Scientist: The target is the uncharacterized protein AF_1218 from Archaeoglobus fulgidus: MNGEVESRLRKYLERDKNGLRRELLRVLLEGKKFTTSEIHDILSRRGYSISPRGVSAMVGLISARLGILKTELGEKNRYYLKSEYADLVRKIVEEFE

The starting design is a 63-residue minibinder: NAFSEEERNRLPAVEMEALMRTKRRLAAKIKSAREKGASEAERDELEEELSDVILEISALEQQ

The predicted pose of the binder on its target:
Amino acid sequence: MNGEVESRLRKYLERDKNGLRRELLRVLLEGKKFTTSEIHDILSRRGYSISPRGVSAMVGLISARLGILKTELGEKNRYYLKSEYADLVRKIVEEFE
Amino acid sequence: NAFSEEERNRLPAVEMEALMRTKRRLAAKIKSAREKGASEAERDELEEELSDVILEISALEQQ
Repeated sequence: MNGEVESRLRKYLERDKNGLRRELLRVLLEGKKFTTSEIHDILSRRGYSISPRGVSAMVGLISARLGILKTELGEKNRYYLKSEYADLVRKIVEEFE
Repeated sequence: NAFSEEERNRLPAVEMEALMRTKRRLAAKIKSAREKGASEAERDELEEELSDVILEISALEQQ
């Protein structure tokens, strides 16, 4: 893991307008593989207002922008944190608590 | 109001299409910027613009 990913992750969370970016990363930190529908259900139950399409778009952008996710292909794709970044993501998310 | 009933029923769809077009344009800009080796700052700003559009689309979908 290098300082570039850490720096980009901090910048990403500095621009978090409603806590949604932090909470999405917190969901992924639970150590499970999630479909975007499952992520949407969790975020909705936690009081975050975002559409299913919005969740799908955010997950895709996190993957492309930060490179911290893996995708397990299937009938519905499942997303999870790369194991090498889990500790870094936890550290940085905690800084924005 | 100045709009017919049918026009009022279509206005969210028109706004949605415009947002989706903007989303596609920004995605293409980001791809081009990456291929041309644009600065990190330029890429970050484009990605923030795309994030804003995503949230606007989400808000419209939840009306």

How does it sit?

Colleague: All structures and binding outcomes here are computed, not measured. The binder's second helix lies along an arginine-rich surface. Its E40, D44, E45, E47 and E48 form salt bridges among target R8, K11, R15, R21 and R65. Binder L50 and I54 rest on target L61 and A57, while binder S58, E61 and Q62 meet the target's S49–S51 loop.

Scientist: That's our first reference. Binder E47 pairs with target R8 and R65, binder E48 touches target R15 and pairs with R21 and R65, and binder S51 hydrogen-bonds to target R21. What is the impact of E47H+E48L+S51E on binding strength?

Colleague: Predicted strength increases greatly, and this becomes the reference. The pose shifts, with binder H47 against target R65 and binder L48 against target K11, Y12, R15 and L61. Binder E51 gains a salt bridge to target R21 and a hydrogen bond to Y12. Nonpolar packing beside a well-placed charge probably helps, though no single edit can take the credit.

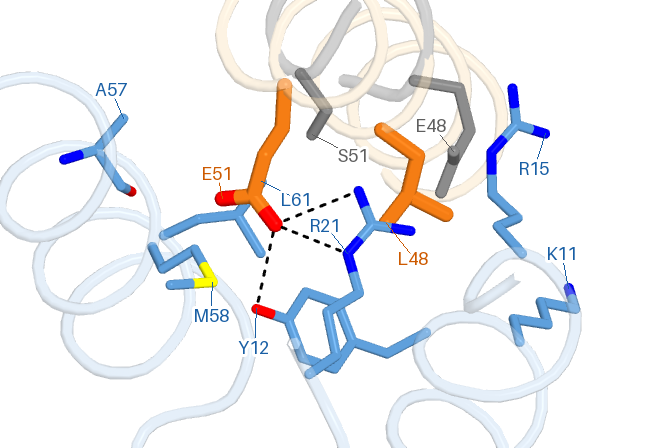
E48L+S51E, with old side chains gray, new ones orange, and target residues including Y12, R15, R21 and L61 blue. Only one of the repeated predictions is pictured each time, with dashes for its possible hydrogen bonds; the text goes by what most predictions agree on, which may be fewer bonds.

Scientist: Binder L48 and E51 hold those contacts, and binder S58 hydrogen-bonds to target S51. Would I regret ordering L48E+E51L+S58T?

Colleague: Probably; predicted binding gets worse. Binder E48 pairs with target R21 and binder L51 touches target A57, M58 and L61, but neither reaches Y12. Binder T58 leans on target R53 without the loop hydrogen bonds. Either loss could matter.

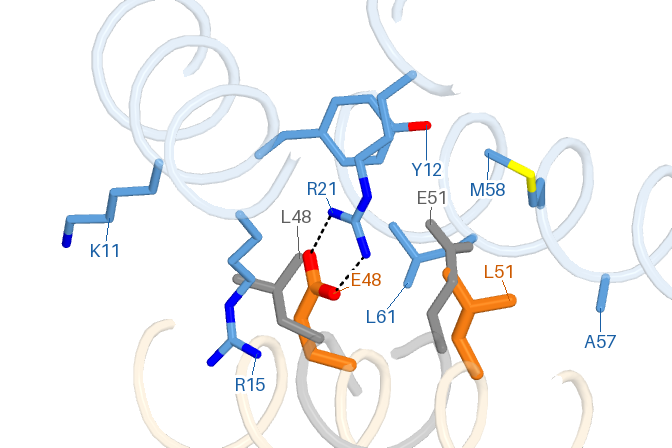
L48E+E51L beside target Y12, R21, M58 and L61.

Scientist: Binder S58 bonds to both backbone and side chain of target S51. Is the S58H variant stronger than the reference?

Colleague: No, it's predicted to be far weaker. Histidine keeps a bond to target S51 and presses against R53 and G54, but the backbone bond disappears, as does binder E51's bond to target Y12. The ring may be too bulky to let the helix settle.

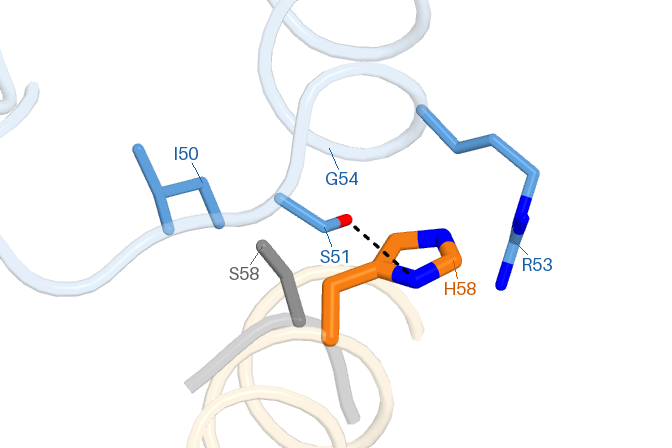
S58H beside target S51, R53 and G54.

Scientist: Binder L48 lies against target K11, Y12, R15 and L61. Can L48G out-bind the reference?

Colleague: No, it's predicted to fall short. Glycine offers only a backbone hydrogen bond to target R15. Lost packing is the likely cost, and glycine also tends to destabilize helices.

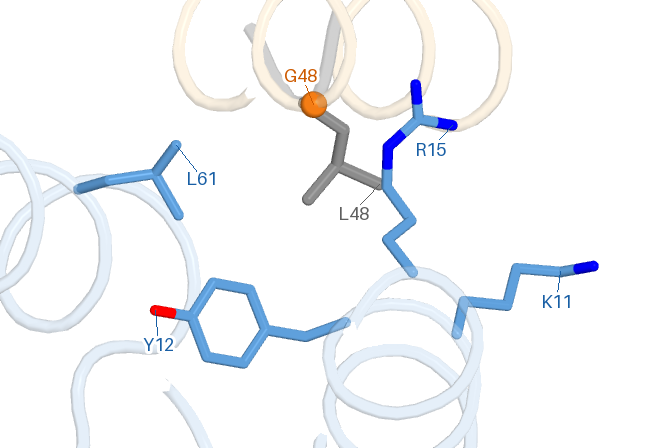
L48G beside target K11, Y12, R15 and L61.

Scientist: Binder E51 engages target Y12 and R21, binder D52 pairs with target R15 and R21, and binder L55 touches target L20, G54 and M58. What does E51N+D52E+L55M do to binding?

Colleague: Computed strength drops sharply. No reliable pose emerges, so contacts can't explain the drop or single out an edit.

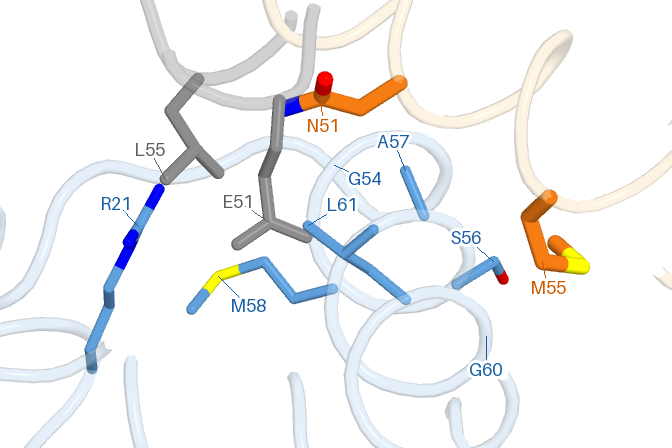
E51N+L55M beside target R21, G54, M58 and L61.

Scientist: Binder D44 pairs with target R8 and R65, while binder S58 and Q62 hold the target loop. Is D44Q+S58F+Q62N an order I'd regret?

Colleague: Probably; expected binding is much worse, and the binder's placement is uncertain. Another ring at binder position 58 is a plausible culprit, but the other edits may contribute.

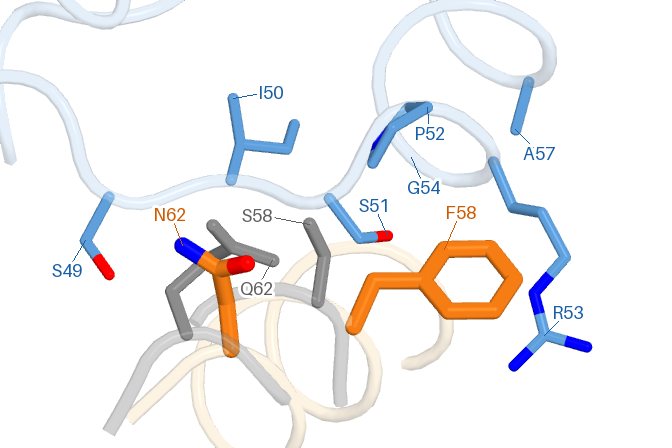
S58F+Q62N beside target S49, I50, S51 and R53.

Scientist: Binder E5 and V53 make no lasting target contact, and binder R43 sits near the similarly charged target R65. Is E5P+R43Q+V53T a stronger binder than the reference?

Colleague: Yes, slightly stronger by prediction, so it becomes the reference. Binder Q43 only grazes target R65, and binder I54, I57 and E61 gain packing against target R53. Reduced repulsion may help, though that edit isn't isolated.

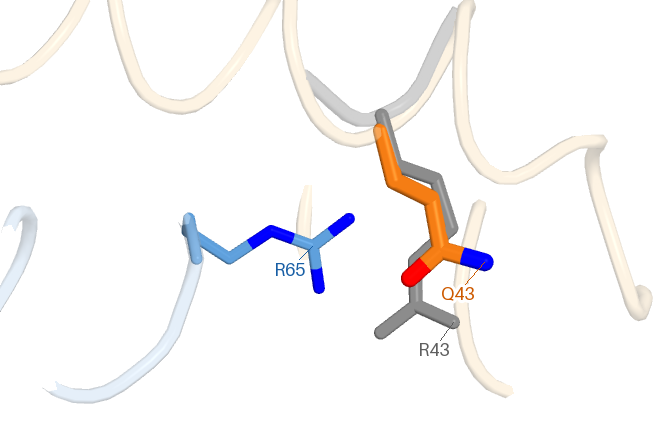
R43Q beside target R65.

Scientist: Binder Q43 grazes target R65, binder H47 rests on it, and binder D44 pairs with it and target R8. Can Q43W+D44Y+H47L out-bind the reference?

Colleague: No, the prediction is roughly a tie, so the reference stays. All three new side chains touch target R65, and binder Y44 also contacts target K11 and bonds to R8's backbone. Added packing may offset the lost salt bridges.

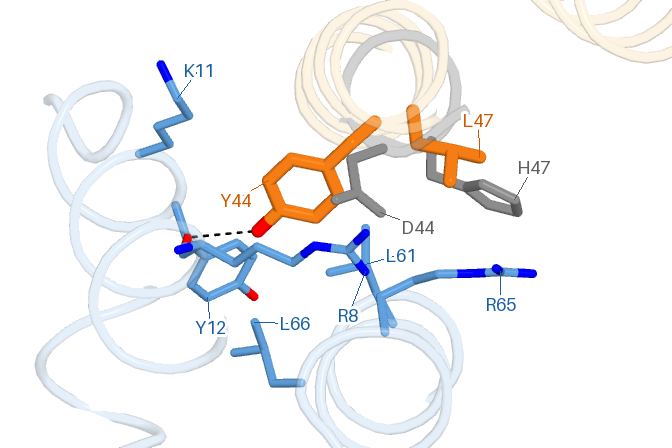
D44Y+H47L beside target R8, K11 and R65.

Scientist: Binder L48 and E51 both touch target Y12 and L61, and binder A59's backbone bonds to target S49. How does L48Y+E51Y+A59I affect binding?

Colleague: Predicted strength decreases greatly, with no dependable pose to inspect. Two tyrosines might overcrowd the central patch, but that's conjecture.

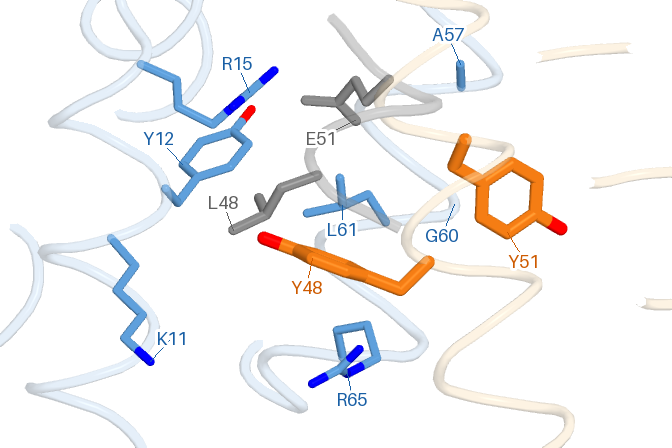
L48Y+E51Y beside target Y12, R15 and L61.

Scientist: Binder A18, on the first helix, has no stable target contact. Would I regret A18R?

Colleague: Not really; modelled binding is essentially unchanged. Arginine finds no steady partner either, presumably being too far away, and isn't kept.

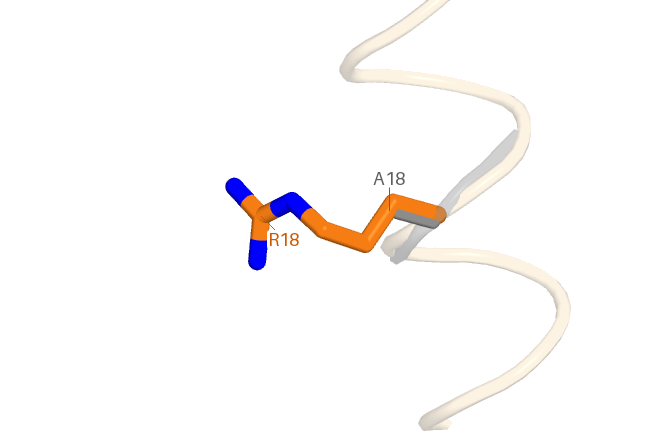
A18R, with no target residue near enough to draw.

Scientist: Binder L48 currently touches target Y12, R15 and L61. Is the L48F variant stronger than the reference?

Colleague: No, it's predicted to be about equivalent, so leucine stays. Phenylalanine adds target K11 and L66 to those contacts, while binder I54 and I57 lose target R53. The site seems to tolerate a larger hydrophobic group without rewarding it.

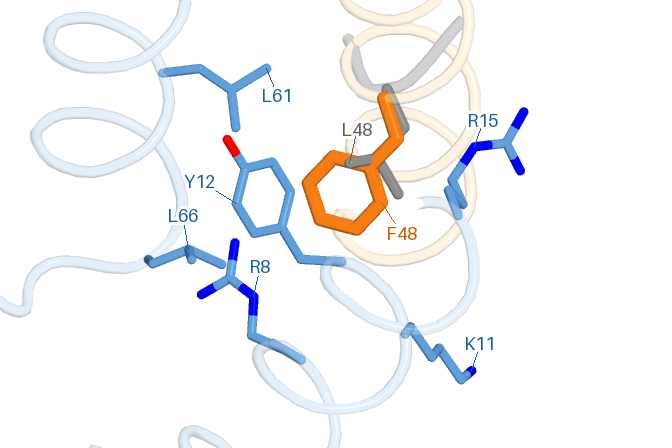
L48F beside target K11, Y12, R15, L61 and L66.

Scientist: Binder Q62 rests against target I50 and S51. Can Q62A out-bind the reference?

Colleague: Yes, by a slight predicted margin, making it the new reference. Alanine sits against target S49 and I50. A small, helix-favoring residue may fit more easily beside the loop.

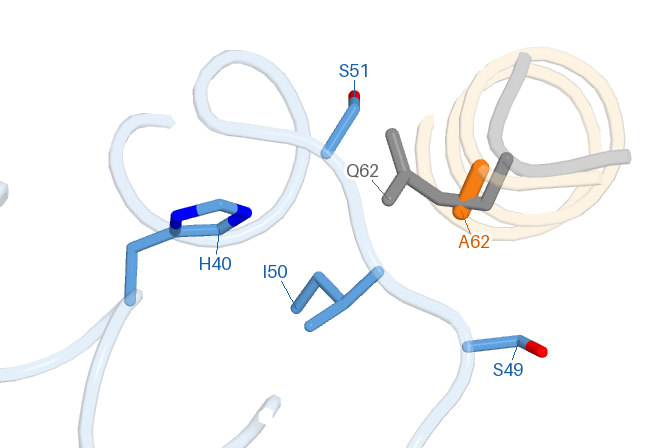
Q62A beside target S49, I50 and S51.

Scientist: Binder D44 pairs with target R8 and R65, binder H47 touches target R65, and binder E49 brushes target R15. What's the impact of D44E+H47F+E49D?

Colleague: Computed binding strength decreases. Binder F47 still touches target R65 and binder D49 pairs with target R15. However, binder E44 touches target R8 without either salt bridge, and binder E40 loses its bridge to R8. Disrupting that charge network may outweigh the gain.

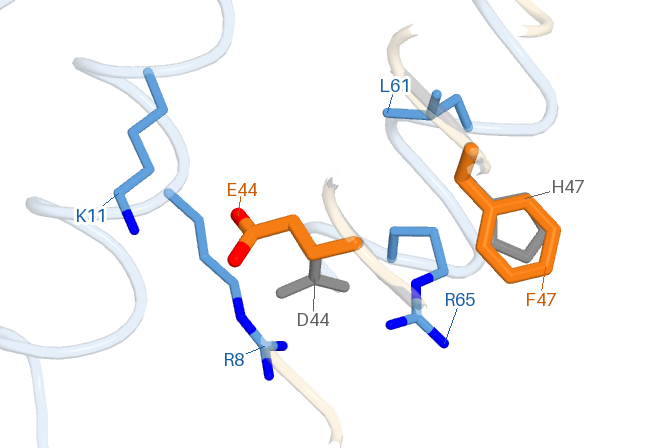
D44E+H47F beside target R8, K11, L61 and R65.

Scientist: Binder K23, on the first helix, puts positive charge near target R53. Would I regret ordering K23W?

Colleague: Not really; predicted binding stays about level, and the reference stands. Tryptophan lies against target R53, but binder I57 loses that contact, perhaps an even trade.

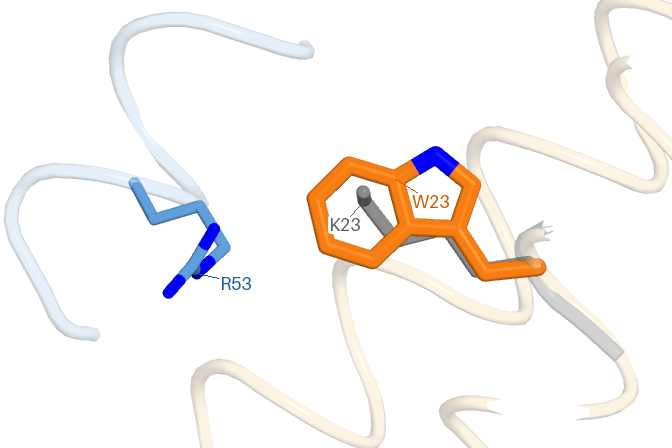
K23W beside target R53.

Scientist: Binder K23 still faces target R53, binder A27 has no steady contact, and binder E51 bonds to target Y12, R21 and M58's backbone. Is K23E+A27K+E51L stronger than the reference?

Colleague: No, it's computed as about equivalent and isn't kept. Binder E23 forms a salt bridge with target R53, while binder L51 nestles among target Y12, R21, A57, M58 and L61. These may compensate for the lost polar bonds.

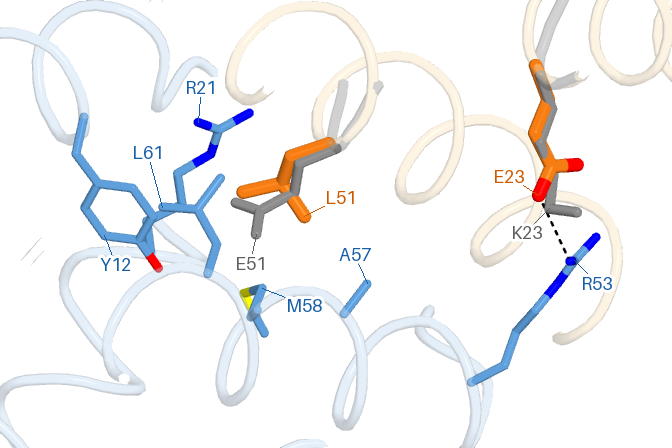
K23E+E51L beside target Y12, R21, R53, M58 and L61.

Scientist: Which design comes out best overall?

Colleague: The one carrying E5P+R43Q+E47H+E48L+S51E+V53T+Q62A, with a confidently modelled interface and far better predicted binding than the start: NAFSPEERNRLPAVEMEALMRTKRRLAAKIKSAREKGASEAEQDELHLELEDTILEISALEAQ

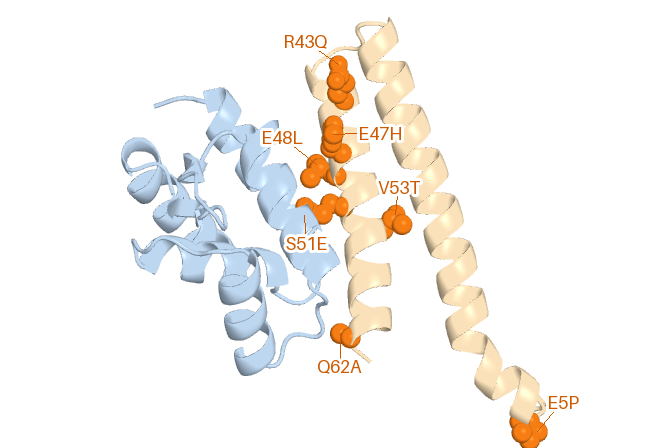
The final complex, with the target pale blue, the binder pale orange and side chains differing from the start as orange spheres.

Scientist: So what does this target want from a binder?

Colleague: The predictions favor a helix combining acidic side chains with nonpolar packing. Binder E40 and D44 pair with target R8 and R65, binder D52 with target R15 and R21, and binder E61 with target R53. Binder position 48 suits leucine or phenylalanine against target Y12 and L61, with binder I54 and L55 extending the packing. Glutamate at binder 51 engages target Y12 and R21, though leucine ties when accompanied by K23E+A27K. Beside the target loop, small residues fare best: serine at binder 58 and alanine at 62.

They disfavor glycine at binder 48 and bulk at 58. Less certainly, because the edits come bundled, they also warn against paired tyrosines at binder 48 and 51, and against giving up binder D44's salt bridges without compensating packing.